Interviewer: The target is Trafficking protein particle complex subunit 3 from Lygus hesperus: MVDTATVSAATSLYNSLEKMNPEVFALLYGALVTQLLQDHHEPSKVNEELFEIGVSVGACLVEEYLARLSIHTCTSFHHVAQSTADAFSIFLGVQAAASAAAADDDWTSFHISFTHNPLNTFVQLPPSVKGLVYSNIYCGALVGALKAISIHAESNFIQDELYGDPVTTLLVVVRPSS

The starting minibinder is: SKTFFIVMLIQIYEYLDEKEKKNGSPSKSFKRLKEIIKELLKFFENGGDEGDFDKIKRKLIEFREEEEFREDE

Modelled complex:
């Protein structure tokens, strides 16, 4: 009779490690933001650096998971918007939704909305850090991923739970290449 | 997912490494953050136990608390 308790302990440890990864990510991100704020003392510069890191992350994610993103088989920006929301849901473990930003059917401007941004879990920033976009890495990742599939877009937050809004909402605007 | 977190760790580490080479005078806290990230990457590569993971997590919590006290100066 071997080690039923050992097998159970190993399974429990594995499950605990899966649950701990989001916490460590949130803690690490907070440490990064704090370090950047100390280095620059200007929230706008920190926003730029978080965006740049995000661009690299987004590009890498698409390169490793390009086959999972079925958007190159569809030319609709509605499908791009939905695929973006699906990616946020899968990678962050949130329930993200896409909606058109303007009253048109082209979807060249769309919103990505979700609640319970995991990066907010351990935020301990001074309330007076005006202009900081704490989760700006998301805008970077979105732009970087879309650029990797030849879609040139801009993105910014229009609602942020960290700053008192009821939901987190990113605006995405696709720019024509020509 | 584990792939998302690992990509994030690698990109953050590489970004900090490039900034260190470019600026040439990193602070002690900057270097310490890079080392914590490196420990996390080694942990995921080598497959440690929950105790090893908790030790790294505590270093990260202590890093943030120490930087908050320095900011008050």
């Amino acid at each position: 009779m071997v080690d039923t308790a050992t097998v159970s302990a190993a399974t429990s440890l594995y499950n605990s490690l899966e649950k701990m990864n989001p916490e460590v990510f949130a803690l690490l991100y907070g440490a990064l933001v704090t370090q950047l704020l100390q280095d620059h003392h200007e929230p706008s510069k920190v926003n730029e650096e978080l965006f740049e890191i995000g661009v690299s992350v987004g590009a890498c994610l698409v390169e490793e998971y390009l086959a999972r993103l079925s958007i190159h088989t569809c030319t609709s920006f509605h499908h791009v918007a939905q695929s973006t929301a699906d990616a946020f849901s899968i990678f962050l473990g949130v329930q993200a939704a896409a909606s058109a930003a303007a009253a048109d059917d082209d979807w060249t401007s769309f919103h990505i909305s979700f609640t319970h941004n995991p990066l907010n879990t351990f935020v301990q920033l001074p309330p007076s850090v005006k202009g900081l976009v704490y989760s700006n890495i998301y805008c970077g990742a979105l732009v970087g991923a879309l650029k990797a599939i030849s879609i040139h877009a801009e993105s910014n937050f229009i609602q942020d739970e960290l700053y008192g809004d009821p939901v987190t909402t990113l605006l995405v605007v696709v720019r024509p290449s020509s | 997912s584990k792939t998302f977190f690992i990509v994030m760790l690698i990109q953050i580490y590489e970004y900090l490494d490039e900034k260190e080479k470019k600026n040439g005078s990193p602070s002690k806290s900057f270097k310490r953050l890079k080392e914590i990230i490196k420990e996390l990457l080694k942990f995921f590569e080598n497959g440690g136990d929950e105790g090893d993971f908790d030790k790294i997590k505590r270093k990260l919590i202590e890093f943030r608390e120490e930087e908050e006290f320095r900011e008050d100066e």

Designer: Every structure and outcome here is computed, with nothing measured.

Interviewer: The first variant has tyrosine in place of the binder's Leu9 and Lys19, glutamine in place of Tyr15 and glycine in place of Ser27. On the target, Leu9 touches Leu28, Tyr15 and Lys19 bond to Glu49, and Ser27 grazes Gln35. How well does it bind?

Designer: Probably less well, so the start remains our reference. Tyr19 hydrogen-bonds to target Asp39 and His40, and Gln15 to Ser56, but these may not repay the lost hydrogen bond and salt bridge to Glu49.

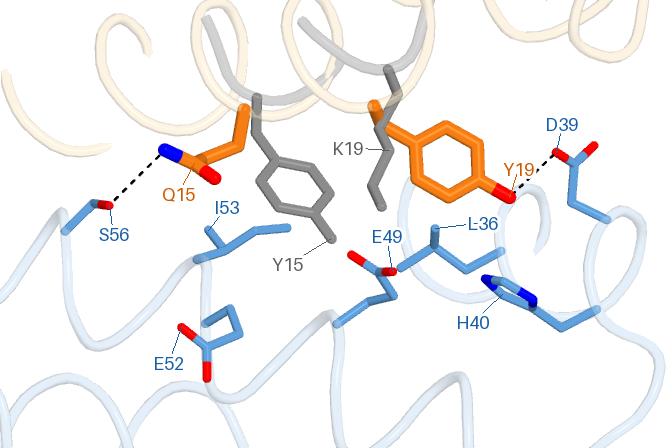
Glutamine at 15 and tyrosine at 19 near target Asp39, His40, Glu49 and Ser56, with old side chains gray, new ones orange and target residues blue. These views use one predicted model apiece and draw its polar contacts as dashes; some don't hold up in repeat predictions, and the text doesn't count them.

Interviewer: Next, isoleucine in place of Thr3 and Phe5, tyrosine in place of Phe4 and leucine in place of Glu71. Both phenylalanines, in helix 1, contact target Phe25; the others contribute little. True or false: predicted binding weakens.

Designer: True. The binder shifts, and Tyr4 hydrogen-bonds to the backbone of target Phe91 but leaves Phe25. Disturbing the aromatic pair may be the cost.

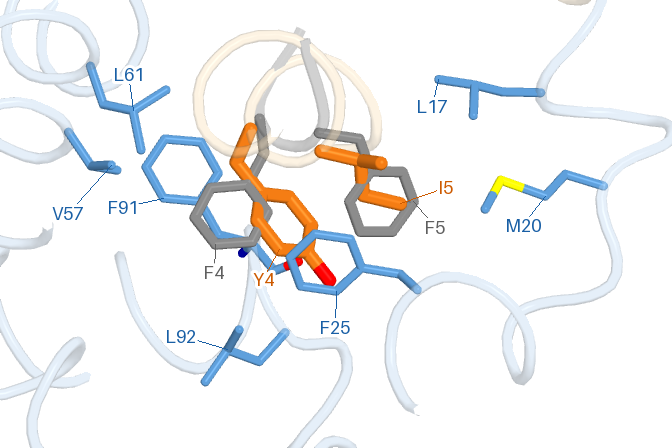
Tyrosine at 4 and isoleucine at 5 near target Phe25, Leu61 and Phe91.

Interviewer: Take threonine in place of Ser1, phenylalanine in place of Ile12, lysine in place of Arg64 and leucine in place of Glu67. Ser1 grazes target Phe91, Ile12 meets Leu32, and Arg64 and Glu67 hydrogen-bond to Phe122's backbone and Gln38. Is the complex more or less stable?

Designer: Less stable, by prediction. Phe12 reaches further across the hydrophobic surface, but helix 3 loses two side-chain hydrogen bonds, which may matter more.

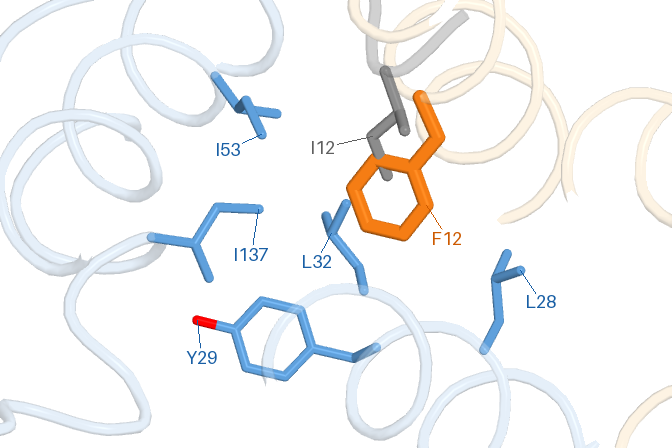
Phenylalanine at 12 among target Leu28, Tyr29, Leu32 and Ile137.

Interviewer: How does it bind with only tryptophan in place of Phe63, which rests on target Ala31 from helix 3?

Designer: Probably far better, making this the reference. Trp63 spans target Ala31, Thr34 and Gln35, and binder Ser29 gains a hydrogen bond to Gln38. Alanine's small side chain likely leaves room that the larger ring fills.

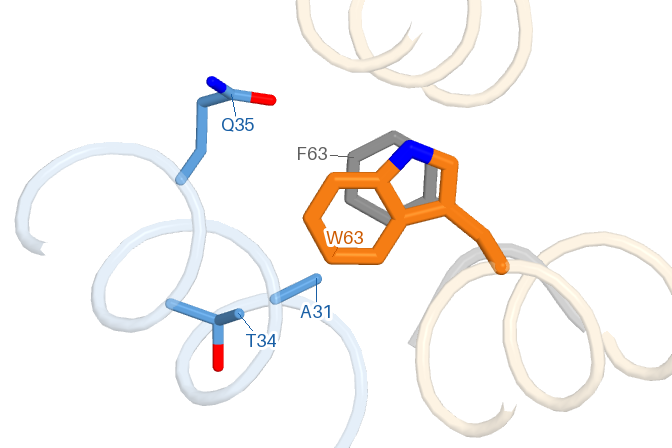
Tryptophan at 63 beside target Ala31, Thr34 and Gln35.

Interviewer: Now methionine in place of Ile6, glycine in place of Gln11, histidine in place of Phe44 and arginine in place of Glu50. Ile6 and Phe44 touch target Tyr14, Gln11 lies on Ser56 and Val57, and Glu50 pairs with Lys19. True or false: predicted binding falls.

Designer: True, and sharply. The pose moves, and Met6 and Arg50 find no lasting partner. Reversing the charge removes a salt bridge, and glycine may loosen helix 1.

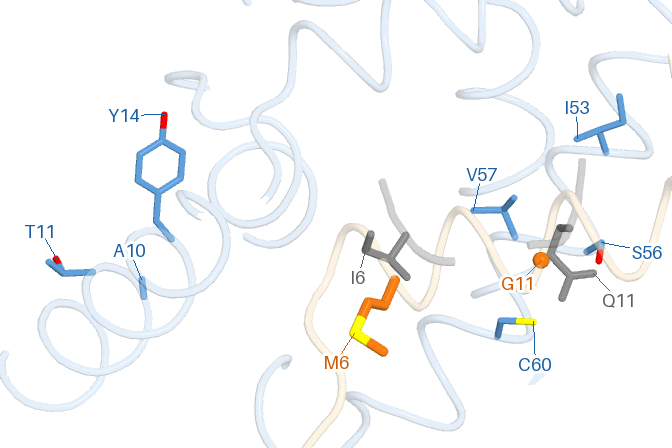
Glycine at 11 and methionine at 6 near target Tyr14, Ser56 and Val57.

Interviewer: Consider aspartate in place of Met8, lysine in place of Glu14, tyrosine in place of Phe53 and histidine in place of Arg70. Met8 contacts target Phe25, Tyr29 and Ile137, Phe53 covers Met20 and Val24, and the others are mostly free. More stable or less?

Designer: Less stable in the prediction, with a shifted pose. Tyr53 keeps its partners, but Asp8 loses Tyr29 and Ile137. Burying a charge among hydrophobic residues is probably costly.

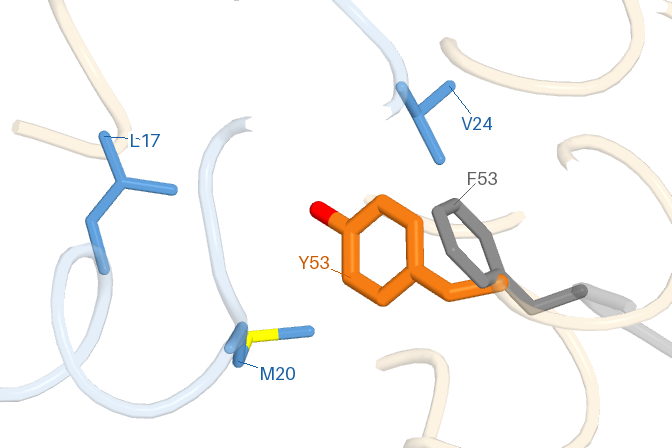
Tyrosine at 53 near target Leu17, Met20 and Val24.

Interviewer: How does it bind with isoleucine in place of Met8 and Phe43, proline in place of Glu14 and methionine in place of Phe44? Those helix 2 phenylalanines touch target Leu17 and Tyr14.

Designer: Probably less well. Ile8 misses target Tyr29, Ile43 loses contact and Met44 moves to Ser16. Proline may also distort helix 1.

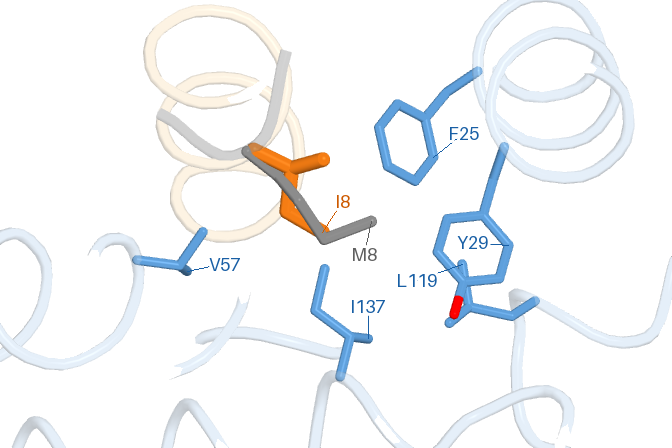
Isoleucine at 8 near target Phe25, Tyr29, Val57 and Ile137.

Interviewer: Try just isoleucine in place of Phe5, which contacts target Tyr14, Asn21 and Phe25. True or false: predicted binding drops.

Designer: True, by a wide margin. Of those partners, Ile5 keeps only Phe25. A broad aromatic ring seems to cover this patch as a branched chain cannot.

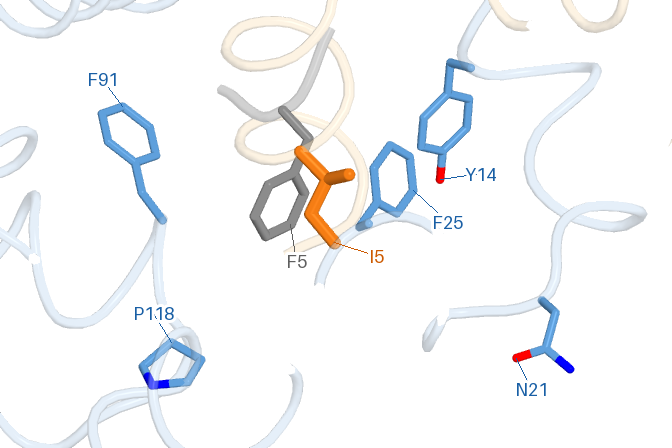
Isoleucine at 5 near target Tyr14, Asn21 and Phe25.

Interviewer: Next, isoleucine in place of Ser1, arginine in place of Lys2, glycine in place of Lys21 and aspartate in place of Glu68. Ser1 grazes target Phe91, Lys2 touches Tyr14, Asn15 and Asn21, Lys21 is free, and Glu68 meets Thr34. What happens to stability?

Designer: It is predicted to fall greatly. Ile1 gains packing around target Phe91, but Arg2 and Asp68 scarcely reach the target. Those losses, or glycine weakening helix 1, could be responsible.

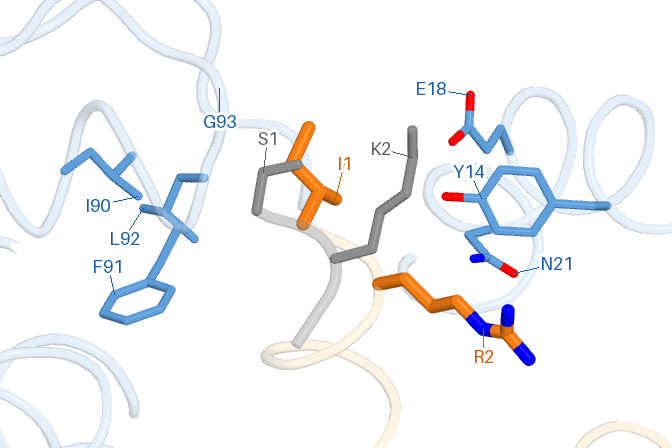
Isoleucine at 1 and arginine at 2 near target Tyr14, Asn21 and Phe91.

Interviewer: How does it bind with phenylalanine in place of Leu33, which meets target Ala31 and Gln35 from helix 2?

Designer: Probably less well. Phe33 adds target Leu32, but binder Ile37 and Leu40 lose Leu28 and Val24. The ring may wedge its own helix away.

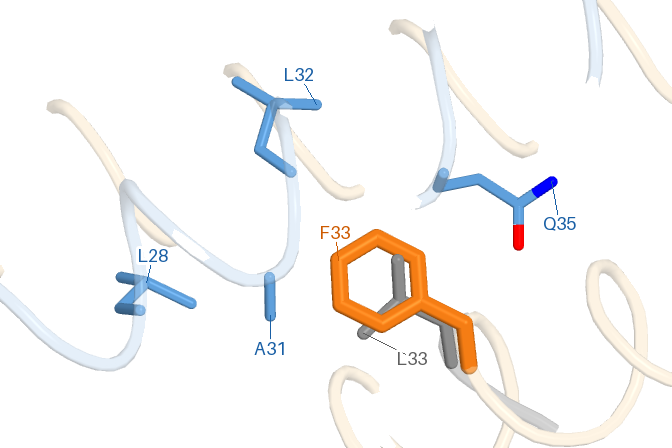
Phenylalanine at 33 beside target Ala31, Leu32 and Gln35.

Interviewer: Now tryptophan in place of Phe30, valine in place of Leu33, leucine in place of Glu50 and alanine in place of Glu67. Phe30 and Leu33 contact target Gln35, Glu50 pairs with Lys19, and Glu67 bonds to Gln38. True or false: predicted binding suffers.

Designer: True, severely. No reliable pose emerges, so contacts cannot explain the result.

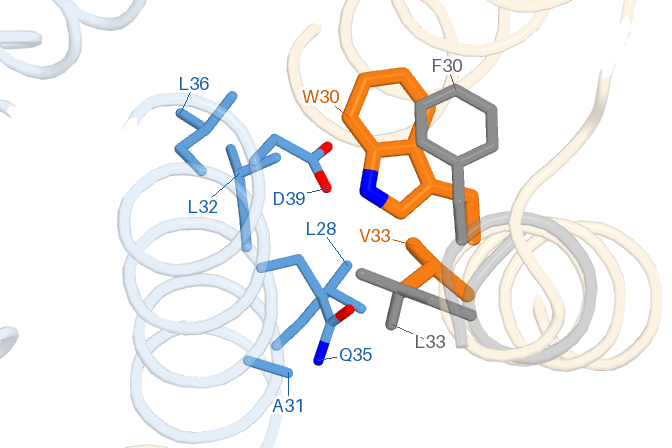
Tryptophan at 30 and valine at 33, with target Ala31, Leu32 and Gln35.

Interviewer: Take methionine in place of Ile12, phenylalanine in place of Leu33, leucine in place of Phe53 and alanine in place of Arg64. The first three touch target Leu32, Ala31 and Val24 respectively; Arg64 bonds to the backbones of Leu27 and Phe122. More stable or less?

Designer: Far less stable, by prediction. Met12 and Leu53 keep their partners, but Ala64 cannot make arginine's hydrogen bonds. That plausibly compounds the penalty seen with Phe33 alone.

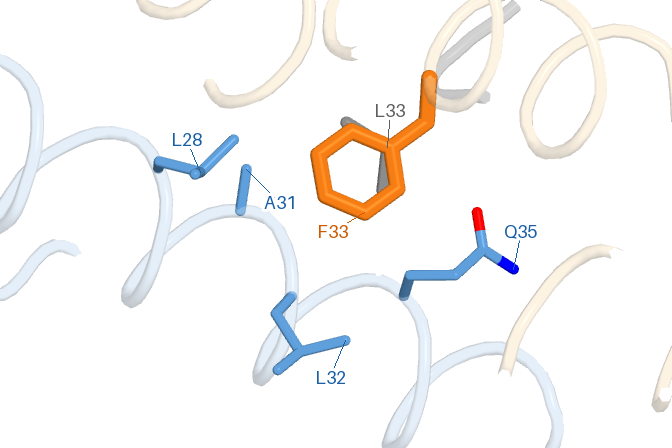
Phenylalanine at 33 near target Leu28, Ala31, Leu32 and Gln35.

Interviewer: How about histidine in place of Phe44, aspartate in place of Glu45, tyrosine in place of Phe53 and isoleucine in place of Lys57? Phe44 touches target Tyr14, Glu45 is free, Phe53 covers Met20 and Val24, and Lys57 pairs with Glu23.

Designer: It probably binds much less well. The binder shifts, His44 leaves Tyr14, and Tyr53 leaves Met20. Ile57 touches Val24 but cannot form the salt bridge, a likely part of the loss.

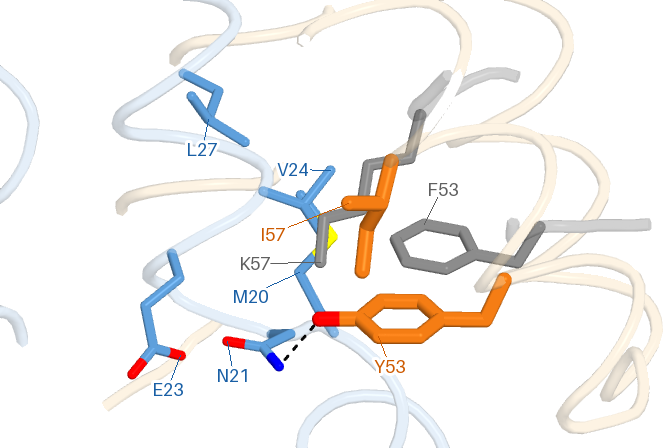
Tyrosine at 53 and isoleucine at 57 near target Met20, Glu23 and Val24.

Interviewer: Then isoleucine in place of Val7, threonine in place of Ile37, aspartate in place of Glu68 and leucine in place of Glu71. Val7 meets target Val57, Cys60 and Leu61, Ile37 meets Leu28, Glu68 touches Thr34, and Glu71 is free. True or false: predicted binding declines.

Designer: False; it improves, and all four mutations enter the reference. Ile7 and Thr37 keep the same partners, while Asp68 hydrogen-bonds to Thr34 and Leu71 leans against it. That may secure the end of helix 3, though both appeared in weaker variants and no mutation can be credited alone.

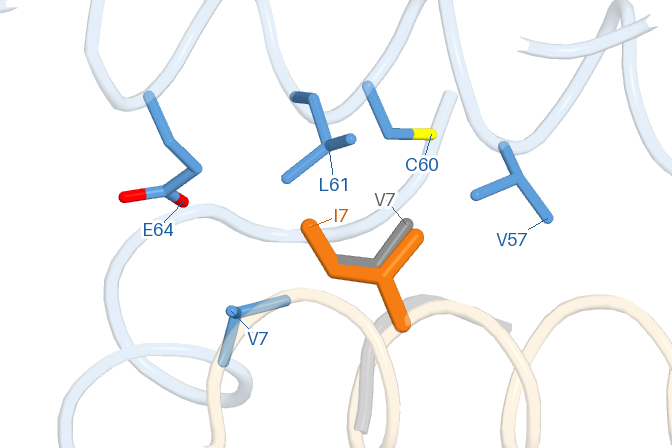
Isoleucine at 7 beside target Val57, Cys60 and Leu61.

Interviewer: Consider lysine in place of Met8, isoleucine in place of Leu40, valine in place of Ile61 and tryptophan in place of Leu71. These touch the target's Phe25 and Ile137 patch, Val24, Leu27 and Thr34 respectively. More stable or less?

Designer: Less stable in the prediction. The pose changes, with Trp71 reaching target Leu37 and Pro126. Val61 loses contact and Lys8 keeps only Phe25, again suggesting that charge suits this site poorly.

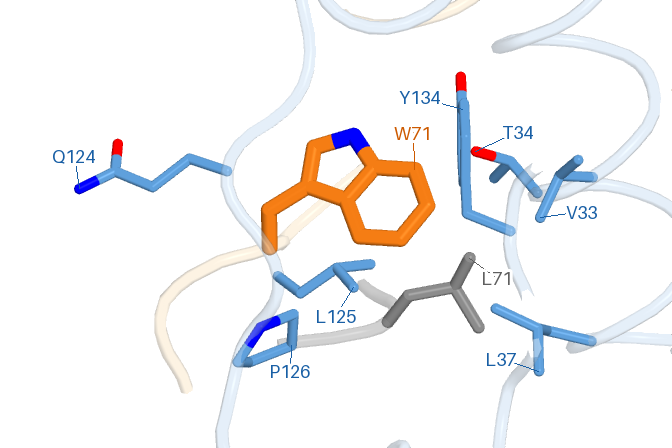
Tryptophan at 71 near target Thr34, Leu37 and Pro126, with the old binder laid onto the new pose.

Interviewer: How does it bind with valine in place of Met8, methionine in place of Gln11 and Phe44, and glutamate in place of Trp63? Met8 and Phe44 share target Phe25, Gln11 meets Ser56 and Val57, and Trp63 spans Ala31, Thr34 and Gln35.

Designer: Probably far less well. Met11 adds target Cys60, but Val8 loses Tyr29 and Ile137, Met44 hardly makes contact, and Glu63 makes none that lasts. Removing two large rings likely strips away much packing.

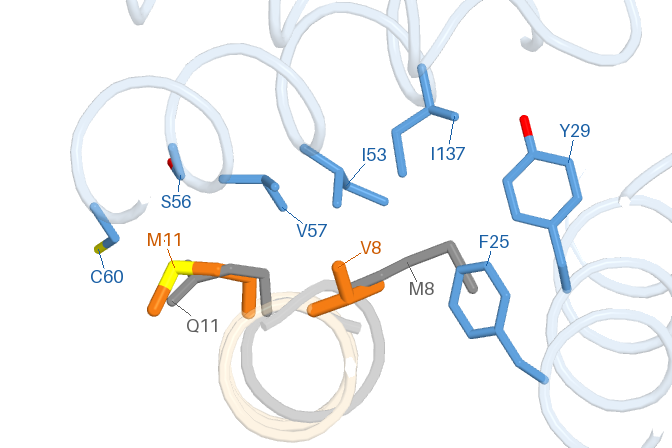
Valine at 8 and methionine at 11 near target Phe25, Val57 and Cys60.

Interviewer: And leucine in place of Phe5, now against target Phe25 and Pro118? True or false: predicted binding weakens.

Designer: True. Leu5 keeps Phe25 but trades Pro118 for Asn21, and binder Phe4 loses Val57 and Tyr138. As with isoleucine, the missing ring is the likely reason.

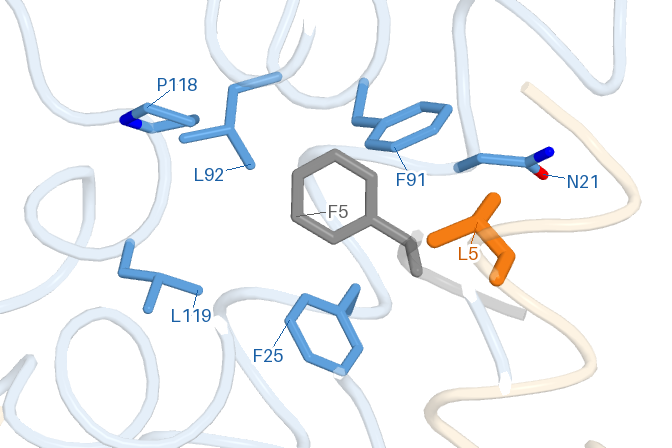
Leucine at 5 near target Asn21, Phe25 and Pro118.

Interviewer: Which design is best overall?

Designer: The one carrying Ile7, Thr37, Trp63, Asp68 and Leu71, predicted to bind far better than the start: SKTFFIIMLIQIYEYLDEKEKKNGSPSKSFKRLKEITKELLKFFENGGDEGDFDKIKRKLIEWREEEDFRLDE

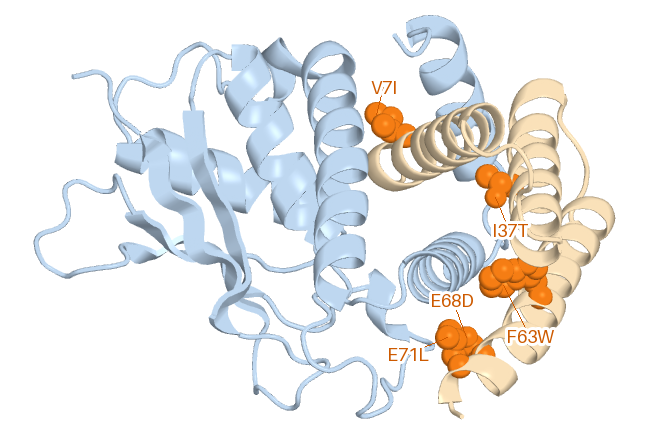
The final complex, target pale blue and binder pale orange, with side chains that differ from the start as orange spheres.

Interviewer: What does this target want from a binder?

Designer: The predictions favor hydrophobic packing edged by polar bonds. Helix 1 supplies Phe4, Phe5, Ile7 and uncharged Met8 to the surface around target Phe25, Val57, Leu61 and Ile137. Helix 2 offers Leu33 to Ala31 and Phe44 to Tyr14, and helix 3 lays Trp63 over Ala31, Thr34 and Gln35. Single mutations support an aromatic ring at 5, leucine over phenylalanine at 33 and tryptophan at 63.

Less directly, they favor keeping binder Tyr15 and Lys19 on target Glu49, Lys57 on Glu23, Arg64 on Phe122's backbone, Glu67 on Gln38, and Asp68 with Leu71 on Thr34. Avoid charge at 8, glycine or proline within helix 1, and extra bulk that costs neighbouring residues their contacts.